The starting design was an 86-residue helical minibinder that lay with its second and third helices, and the loop between them, against a largely helical site on its target, a WXG100 family type VII secretion target from Streptomycetaceae.

Target sequence: MSNKVESPMWRALDDLYNDVSAHQTTVAQALKAADKQMDSGKGDVWMGPVARSWGSDLHGHSAGLGSQTSAFLDAVLKERNSLDKEVTPQQAHMEQLQLSGRI

Starting design: SEEAEAALAAANGGLTDKEFEELKQAAIKAVENVIEAAEDFKNLPENIPGLEAVSESIKEARENTIKAIEEPKSDYEELLERLEAL

Here is the predicted structure of the unmutated complex.
């Protein structure tokens, strides 16, 4: 009755959340650095057309990636939070089979 | 003189050759880092295929993120070529 173990599904989702979150942080930092280089106050003077390409379509693609990674995080978090963190050993075995694709 | 250097810098976009090269290399590196960071989403935990099998919303969200990585990639690579040609 009191014998419970960590849910394999919950743990897999928590690991995925942490990995997606880390990648999102890295993307956000890279985008910020690129924005800084294109908007340095000298960008139009030395790059002109290149800075305009970044500012119009290419920055939009980068912002779209940021938006999609945020949606990915939200989906993972919602699934993780729908589960019990601890489950019976029988349920844990069932979850391991589901994760491995055997059921 | 300072007036002569200012006139040359104005004709050169307000930068010395060294300053221009440094800004060019910094911009190239920044765009390369965006591409690399975006590509790193493909290096997710080994158990993600099993999660996609049991969660359609996770599968959809990952597929949308991969699309967001791949669709603009050629545009970023073209930007790098234009920067390198400056």
């Amino acid at each position: 009755m009191s014998n419970k173990v960590e849910s394999p599904m919950w743990r897999a989702l928590d690991d995925l959340y942490n990995d997606v979150s880390a990648h999102q942080t890295t993307v956000a930092q890279a985008l910020k650095a690129a924005d800084k280089q294109m908007d340095s106050g000298k960008g139009d003077v030395w790059m002109g057309p290149v800075a305009r390409s970044w500012g119009s379509d290419l920055h939009g693609h980068s912002a779209g990636l940021g938006s999609q990674t945020s949606a990915f995080l939200d989906a993972v978090l919602k699934e993780r939070n729908s589960l019990d963190k601890e489950v019976t050993p029988q349920q844990a075995h069932m979850e391991q089979l589901q994760l491995s694709g055997r059921i | 003189s300072e007036e002569a250097e200012a006139a040359l810098a104005a004709a050169n976009g307000g930068l010395t050759d060294k300053e221009f090269e440094e800004l060019k290399q910094a911009a190239i590196k920044a765009v390369e880092n965006v591409i690399e960071a975006a590509e790193d989403f493909k290096n997710l935990p080994e158990n993600i295929p099993g999660l996609e099998a049991v969660s359609e919303s996770i599968k959809e969200a990952r597929e949308n993120t991969i699309k967001a990585i791949e669709e603009p990639k050629s545009d970023y690579e073209e930007l790098l070529e234009r920067l390198e040609a400056l």

Along helix 2, the binder's F20, L23, K24 and A27 gathered around the target's W46, while F41 sat among the target's V20, H23, V27 and T69. The loop covered a nonpolar patch formed by target residues M9, A12, L13, L16 and L99, and helix 3 ran back past the target's F72, L65, H61 and W54. Every structure and outcome described here came from prediction, not from measurement.

## Mutant 1: position 41

Swapping F to H at position 41 ranked far lower than the starting design. The phenyl ring had rested against the target's V20, H23, V27 and T69, whereas the mutant could not be placed reliably on the target. Histidine was probably too polar for this partly hydrophobic site, and the starting design remained the current lead.

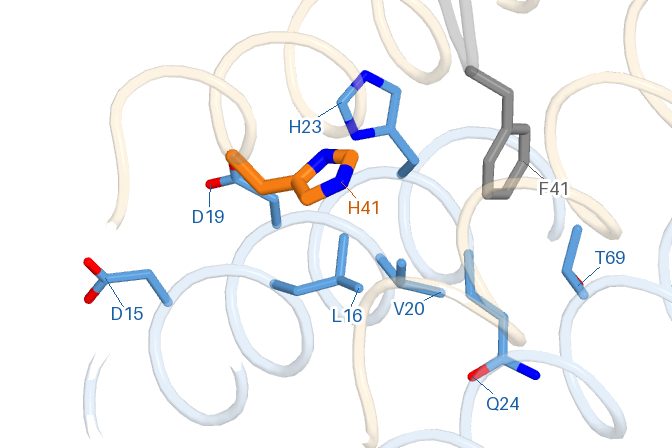
F to H at position 41, laid onto the earlier pose, with the old side chain gray, the new one orange and target residues including V20, H23 and T69 blue. Each close-up shows one of several predicted models, with close polar atoms joined by dashes; the text goes by what most predictions agree on, which may be fewer bonds.

## Mutant 2: positions 12 and 50

Together, N to L at position 12 and G to S at position 50 were computed to be unfavorable. In helix 1, N12 had made no lasting contact, and leucine only grazed the target's V45. In the loop, glycine had brushed the target's Q98 and L99, while serine leaned on L99 and hydrogen-bonded to its backbone. The binder's L44, however, lost the target's F72. Neither swap could be blamed alone, and both were dropped.

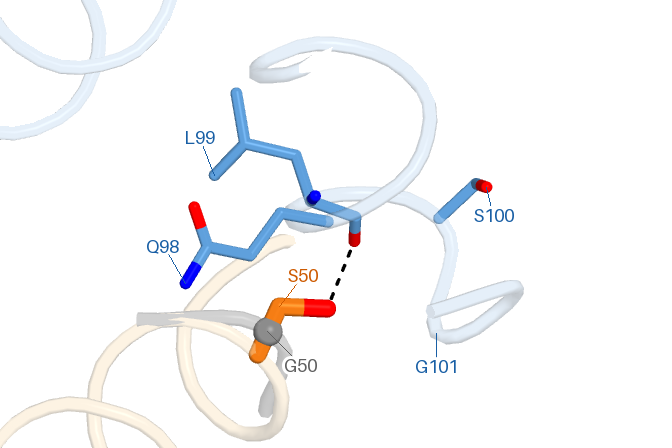
G to S at position 50, beside the target's Q98, L99, S100 and G101.

## Mutant 3: position 72

With P to L at position 72, the design ranked higher and became the current lead. Proline, in helix 3, had met only the target's H61, but leucine reached L31 and S62 as well. The binder's D75 and Y76 gained packing against the target's H61 and L31, respectively, although helix 2 gave up contacts with T26 and L16 and a hydrogen bond to H23. Leucine plausibly helped both by covering more nonpolar surface and by supplying the backbone NH that proline denies a helix.

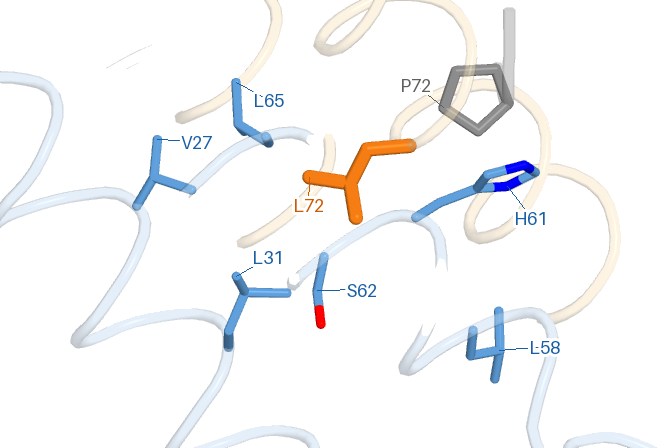
P to L at position 72, with the old binder laid onto the new pose near the target's L31, H61 and S62.

## Mutant 4: positions 48 and 76

Combining I to W at position 48 with Y to K at position 76 ranked far lower than the current lead. The loop tryptophan touched the target's L16, as isoleucine had. In helix 3, tyrosine had lain against the target's L31 and L58, but lysine only skimmed W54. The binder's L72 also lost L31, and its S55 lost a hydrogen bond to the target's E79. A charge facing nonpolar residues was a likely cause, though the bulky tryptophan may have contributed.

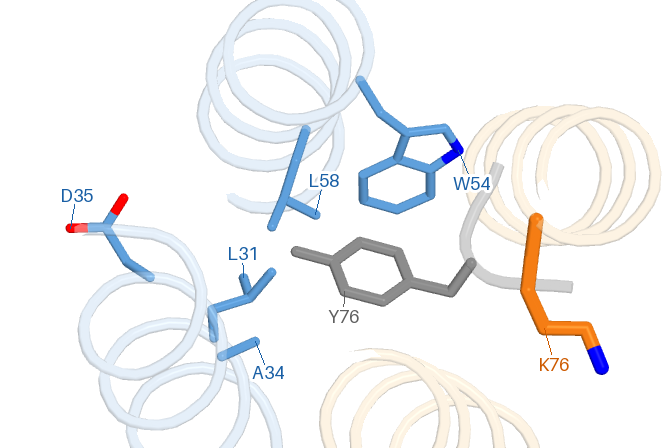
Y to K at position 76, with the target's L31, W54 and L58.

## Mutant 5: position 69

The swap of I to L at position 69 left the ranking essentially unchanged and was not kept. Both isomers reached from helix 3 to the target's L65, suggesting that this contact was insensitive to where the side chain branched.

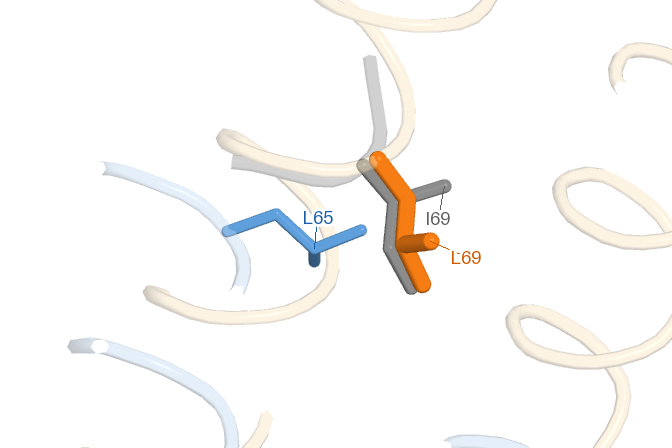
I to L at position 69, next to the target's L65.

## Mutant 6: positions 51 and 71

A mutant carrying L to M at position 51 and E to T at position 71 ranked about level with the current lead, which stood. The loop leucine had covered the target's A12, L13, L16 and L99, yet methionine found no consistent partner. In helix 3, threonine met the target's H61 just as glutamate had. The contacts did not explain why the lost packing cost so little.

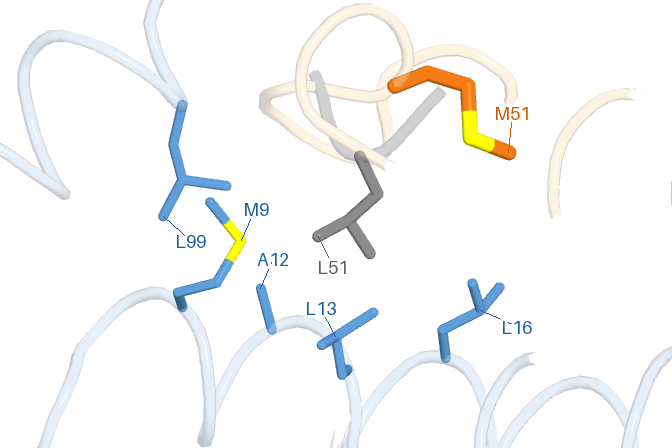
L to M at position 51, with the target's A12, L13, L16 and L99.

## Mutant 7: positions 41 and 86

The pair F to I at position 41 and L to A at position 86 was computed to be unfavorable. Isoleucine kept the target's H23 and V27 and added L65, but no longer reached V20 or T69. At the binder's C terminus, alanine gave up leucine's contact with the target's W46. Either smaller side chain could have left nonpolar surface uncovered, and their effects were not separated.

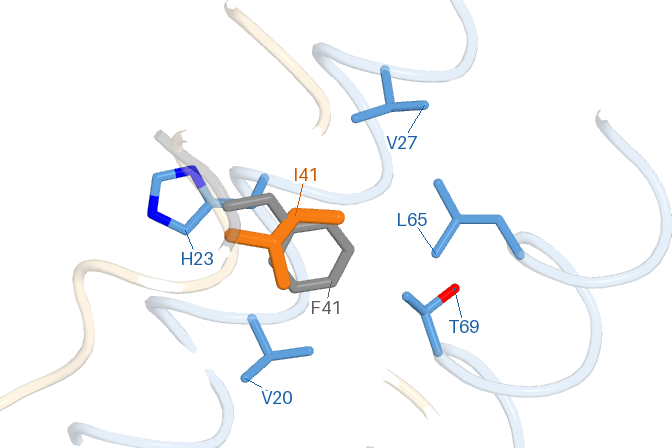
F to I at position 41, among the target's V20, H23, V27, L65 and T69.

## Mutant 8: position 40

Changing D to R at position 40 made no appreciable difference to the ranking, so aspartate stayed. Both residues, in helix 2, only grazed the target's H23, which may be why reversing the charge was tolerated.

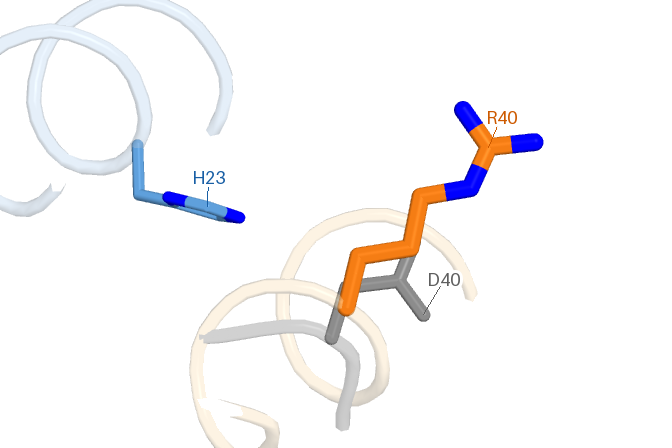
D to R at position 40, near the target's H23.

## Mutant 9: positions 51 and 58

The swaps L to E at position 51 and I to A at position 58 were computed to be strongly unfavorable. L51 had covered the target's nonpolar patch around L13 and L16, and I58, in helix 3, had sat against the target's A75, V76 and E79. No dependable complex was predicted for the mutant. A carboxylate on that patch, a gap left by alanine, or both could have been responsible.

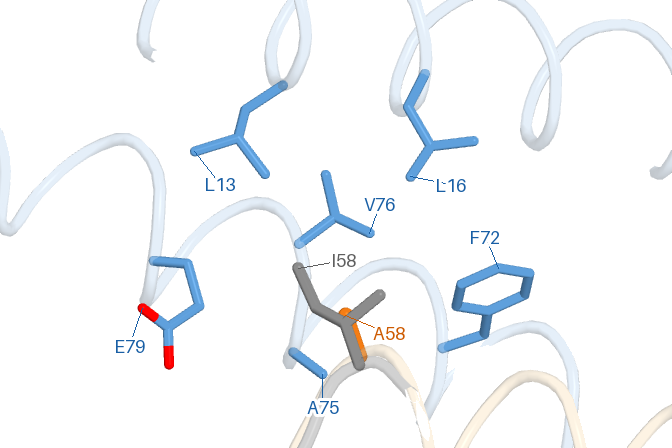
I to A at position 58, laid onto the earlier pose beside the target's F72, A75, V76 and E79.

## Mutant 10: position 11

A to L at position 11 was computed to be neutral and was not carried forward. Neither residue engaged the target steadily from helix 1, so the added hydrophobic bulk presumably had nothing there to cover.

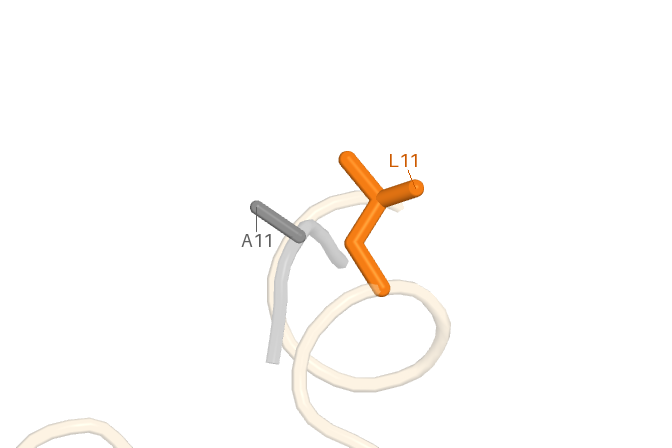
A to L at position 11, with no target residue near enough to draw.

## Mutant 11: position 76

After a swap of Y to L at position 76, the design ranked about the same, and tyrosine was retained. Leucine kept the target's L58 and traded L31 for W54, with mixed gains and losses elsewhere. An aromatic ring thus seemed dispensable when another nonpolar side chain took its place.

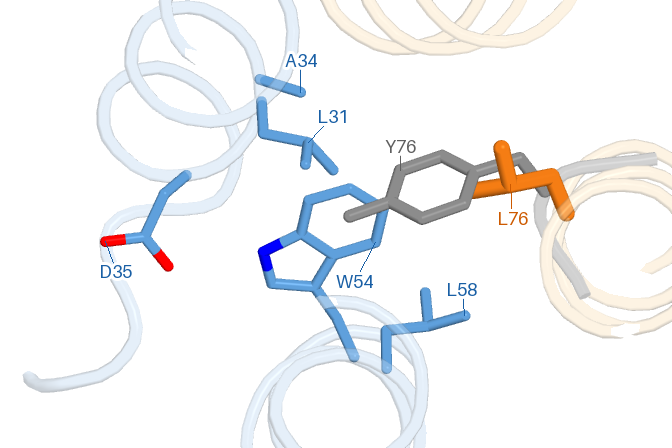
Y to L at position 76, with the target's L31, W54 and L58.

## Mutant 12: position 51

On its own, L to M at position 51 ranked roughly even with the current lead and did not replace it. Of leucine's target partners, A12, L13, L16 and L99, methionine held only L16. As in mutant 6, the exact fit here appeared to matter little, at least between nonpolar residues.

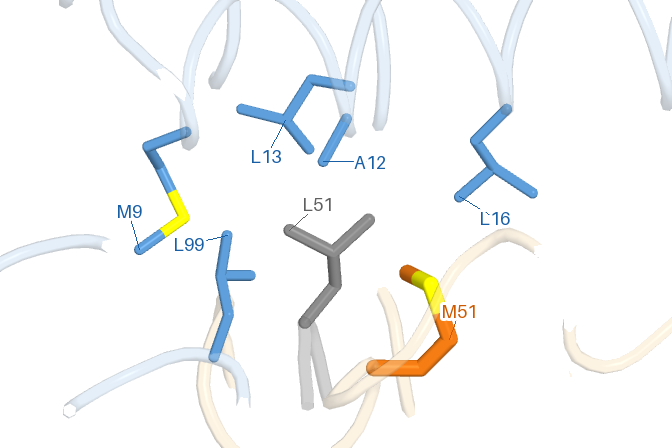
L to M at position 51, near the target's M9, A12, L13, L16 and L99.

## Mutant 13: positions 45 and 54

Introducing P to L at position 45 and V to F at position 54 was computed to be favorable, and both swaps joined L72 in the current lead. In helix 2, position 45 shifted from the target's D19 to its F72, a better chemical match for a hydrocarbon side chain. In the loop, valine had reached only the target's M9, whereas phenylalanine spread over M9, A12, L13, L16 and L99, taking over A12 and L13 from the binder's L51. Fuller coverage of this patch and removal of a helical proline were both plausible causes, but neither swap was tested alone.

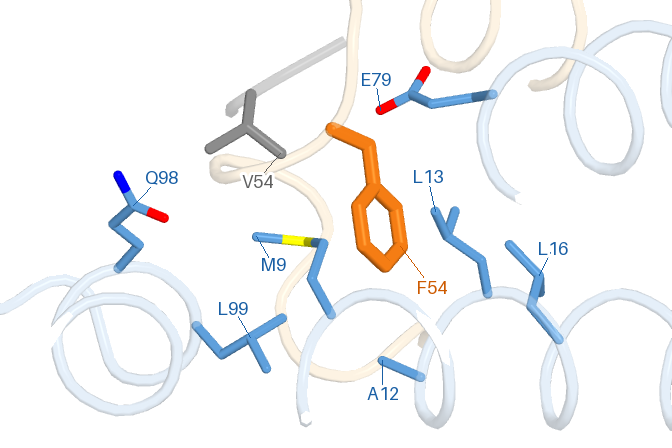
V to F at position 54, with the target's M9, A12, L13, L16 and L99.

## Mutant 14: position 61

The ranking hardly moved with A to F at position 61, and the current lead stood. Alanine, in helix 3, had touched the target's F72, and the ring added A71 and A75. Meanwhile the binder's I58 lost F72 and A75, suggesting that the ring mostly displaced a neighbor.

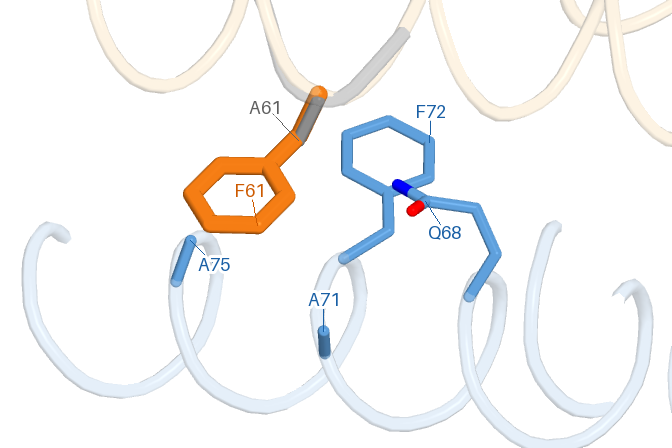
A to F at position 61, beside the target's Q68, A71, F72 and A75.

## Mutant 15: position 27

Swapping A to L at position 27 was computed to be neutral and was not kept. From helix 2, leucine preserved alanine's contacts with the target's M38 and W46 and added Q37. There seemed to be room for it, but packing against a polar glutamine may have offered little.

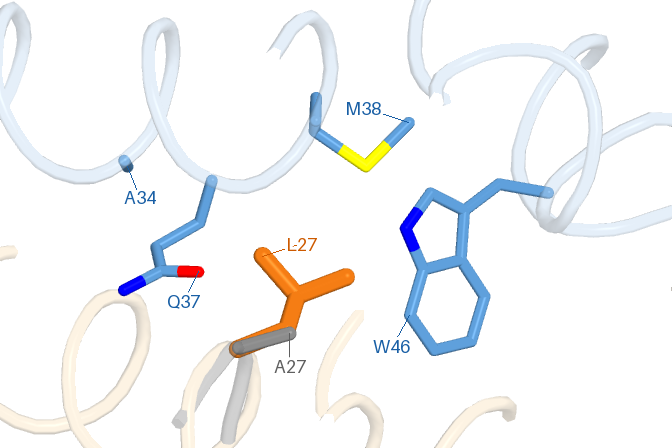
A to L at position 27, with the target's A34, Q37, M38 and W46.

## Mutant 16: positions 27 and 82

Pairing A to L at position 27 with R to G at position 82 ranked on a par with the current lead, and neither swap was adopted. Leucine again added the target's Q37, while glycine removed the arginine's hydrogen bond from helix 3 to the target's S53. Since the leucine alone had been neutral, that bond probably contributed little.

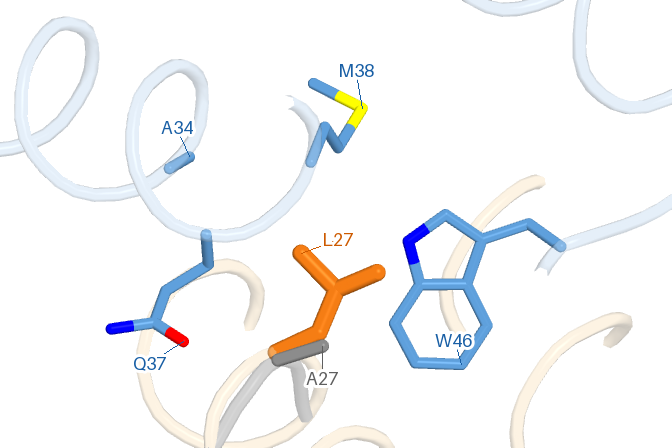
A to L at position 27 in the double mutant, near the target's Q37, M38 and W46.

## The final design

The best design overall was mutant 13, which carried L45, F54 and L72, ranked far higher than the start and had a confidently predicted interface.

Final design: SEEAEAALAAANGGLTDKEFEELKQAAIKAVENVIEAAEDFKNLLENIPGLEAFSESIKEARENTIKAIEELKSDYEELLERLEAL

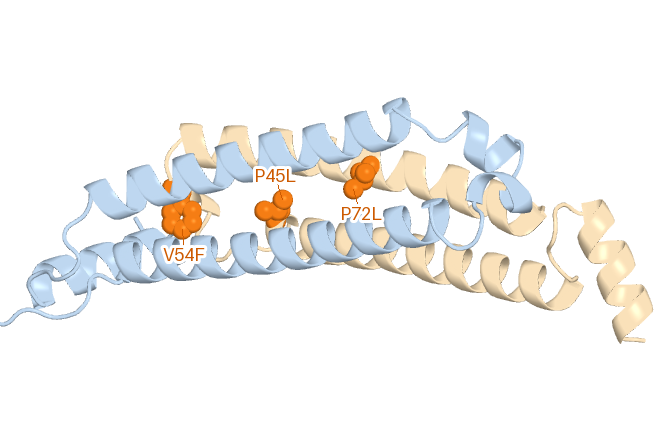
The whole final complex, with the target pale blue, the binder pale orange and the side chains that differ from the start as orange spheres.

Against this target, the predictions favored a long nonpolar face spanning two helices and their connecting loop. They preferred phenylalanine at binder position 41, against the target's V20, H23, V27 and T69, and leucine over proline at position 72, against the target's L31, H61 and S62. Leucine at 45 and phenylalanine at 54 were favored as a pair, meeting the target's F72 and the patch around its L13. Position 51 accepted leucine or methionine, 69 isoleucine or leucine, and 76 tyrosine or leucine, while extra bulk at 11, 27 or 61 brought no predicted gain.

The clearest swap to avoid was histidine at 41. The predictions also disfavored designs with a charge at 51 or 76, a smaller side chain at 41, 58 or 86, tryptophan at 48, or serine at 50 with leucine at 12, although each of these cautions rested on a double mutant.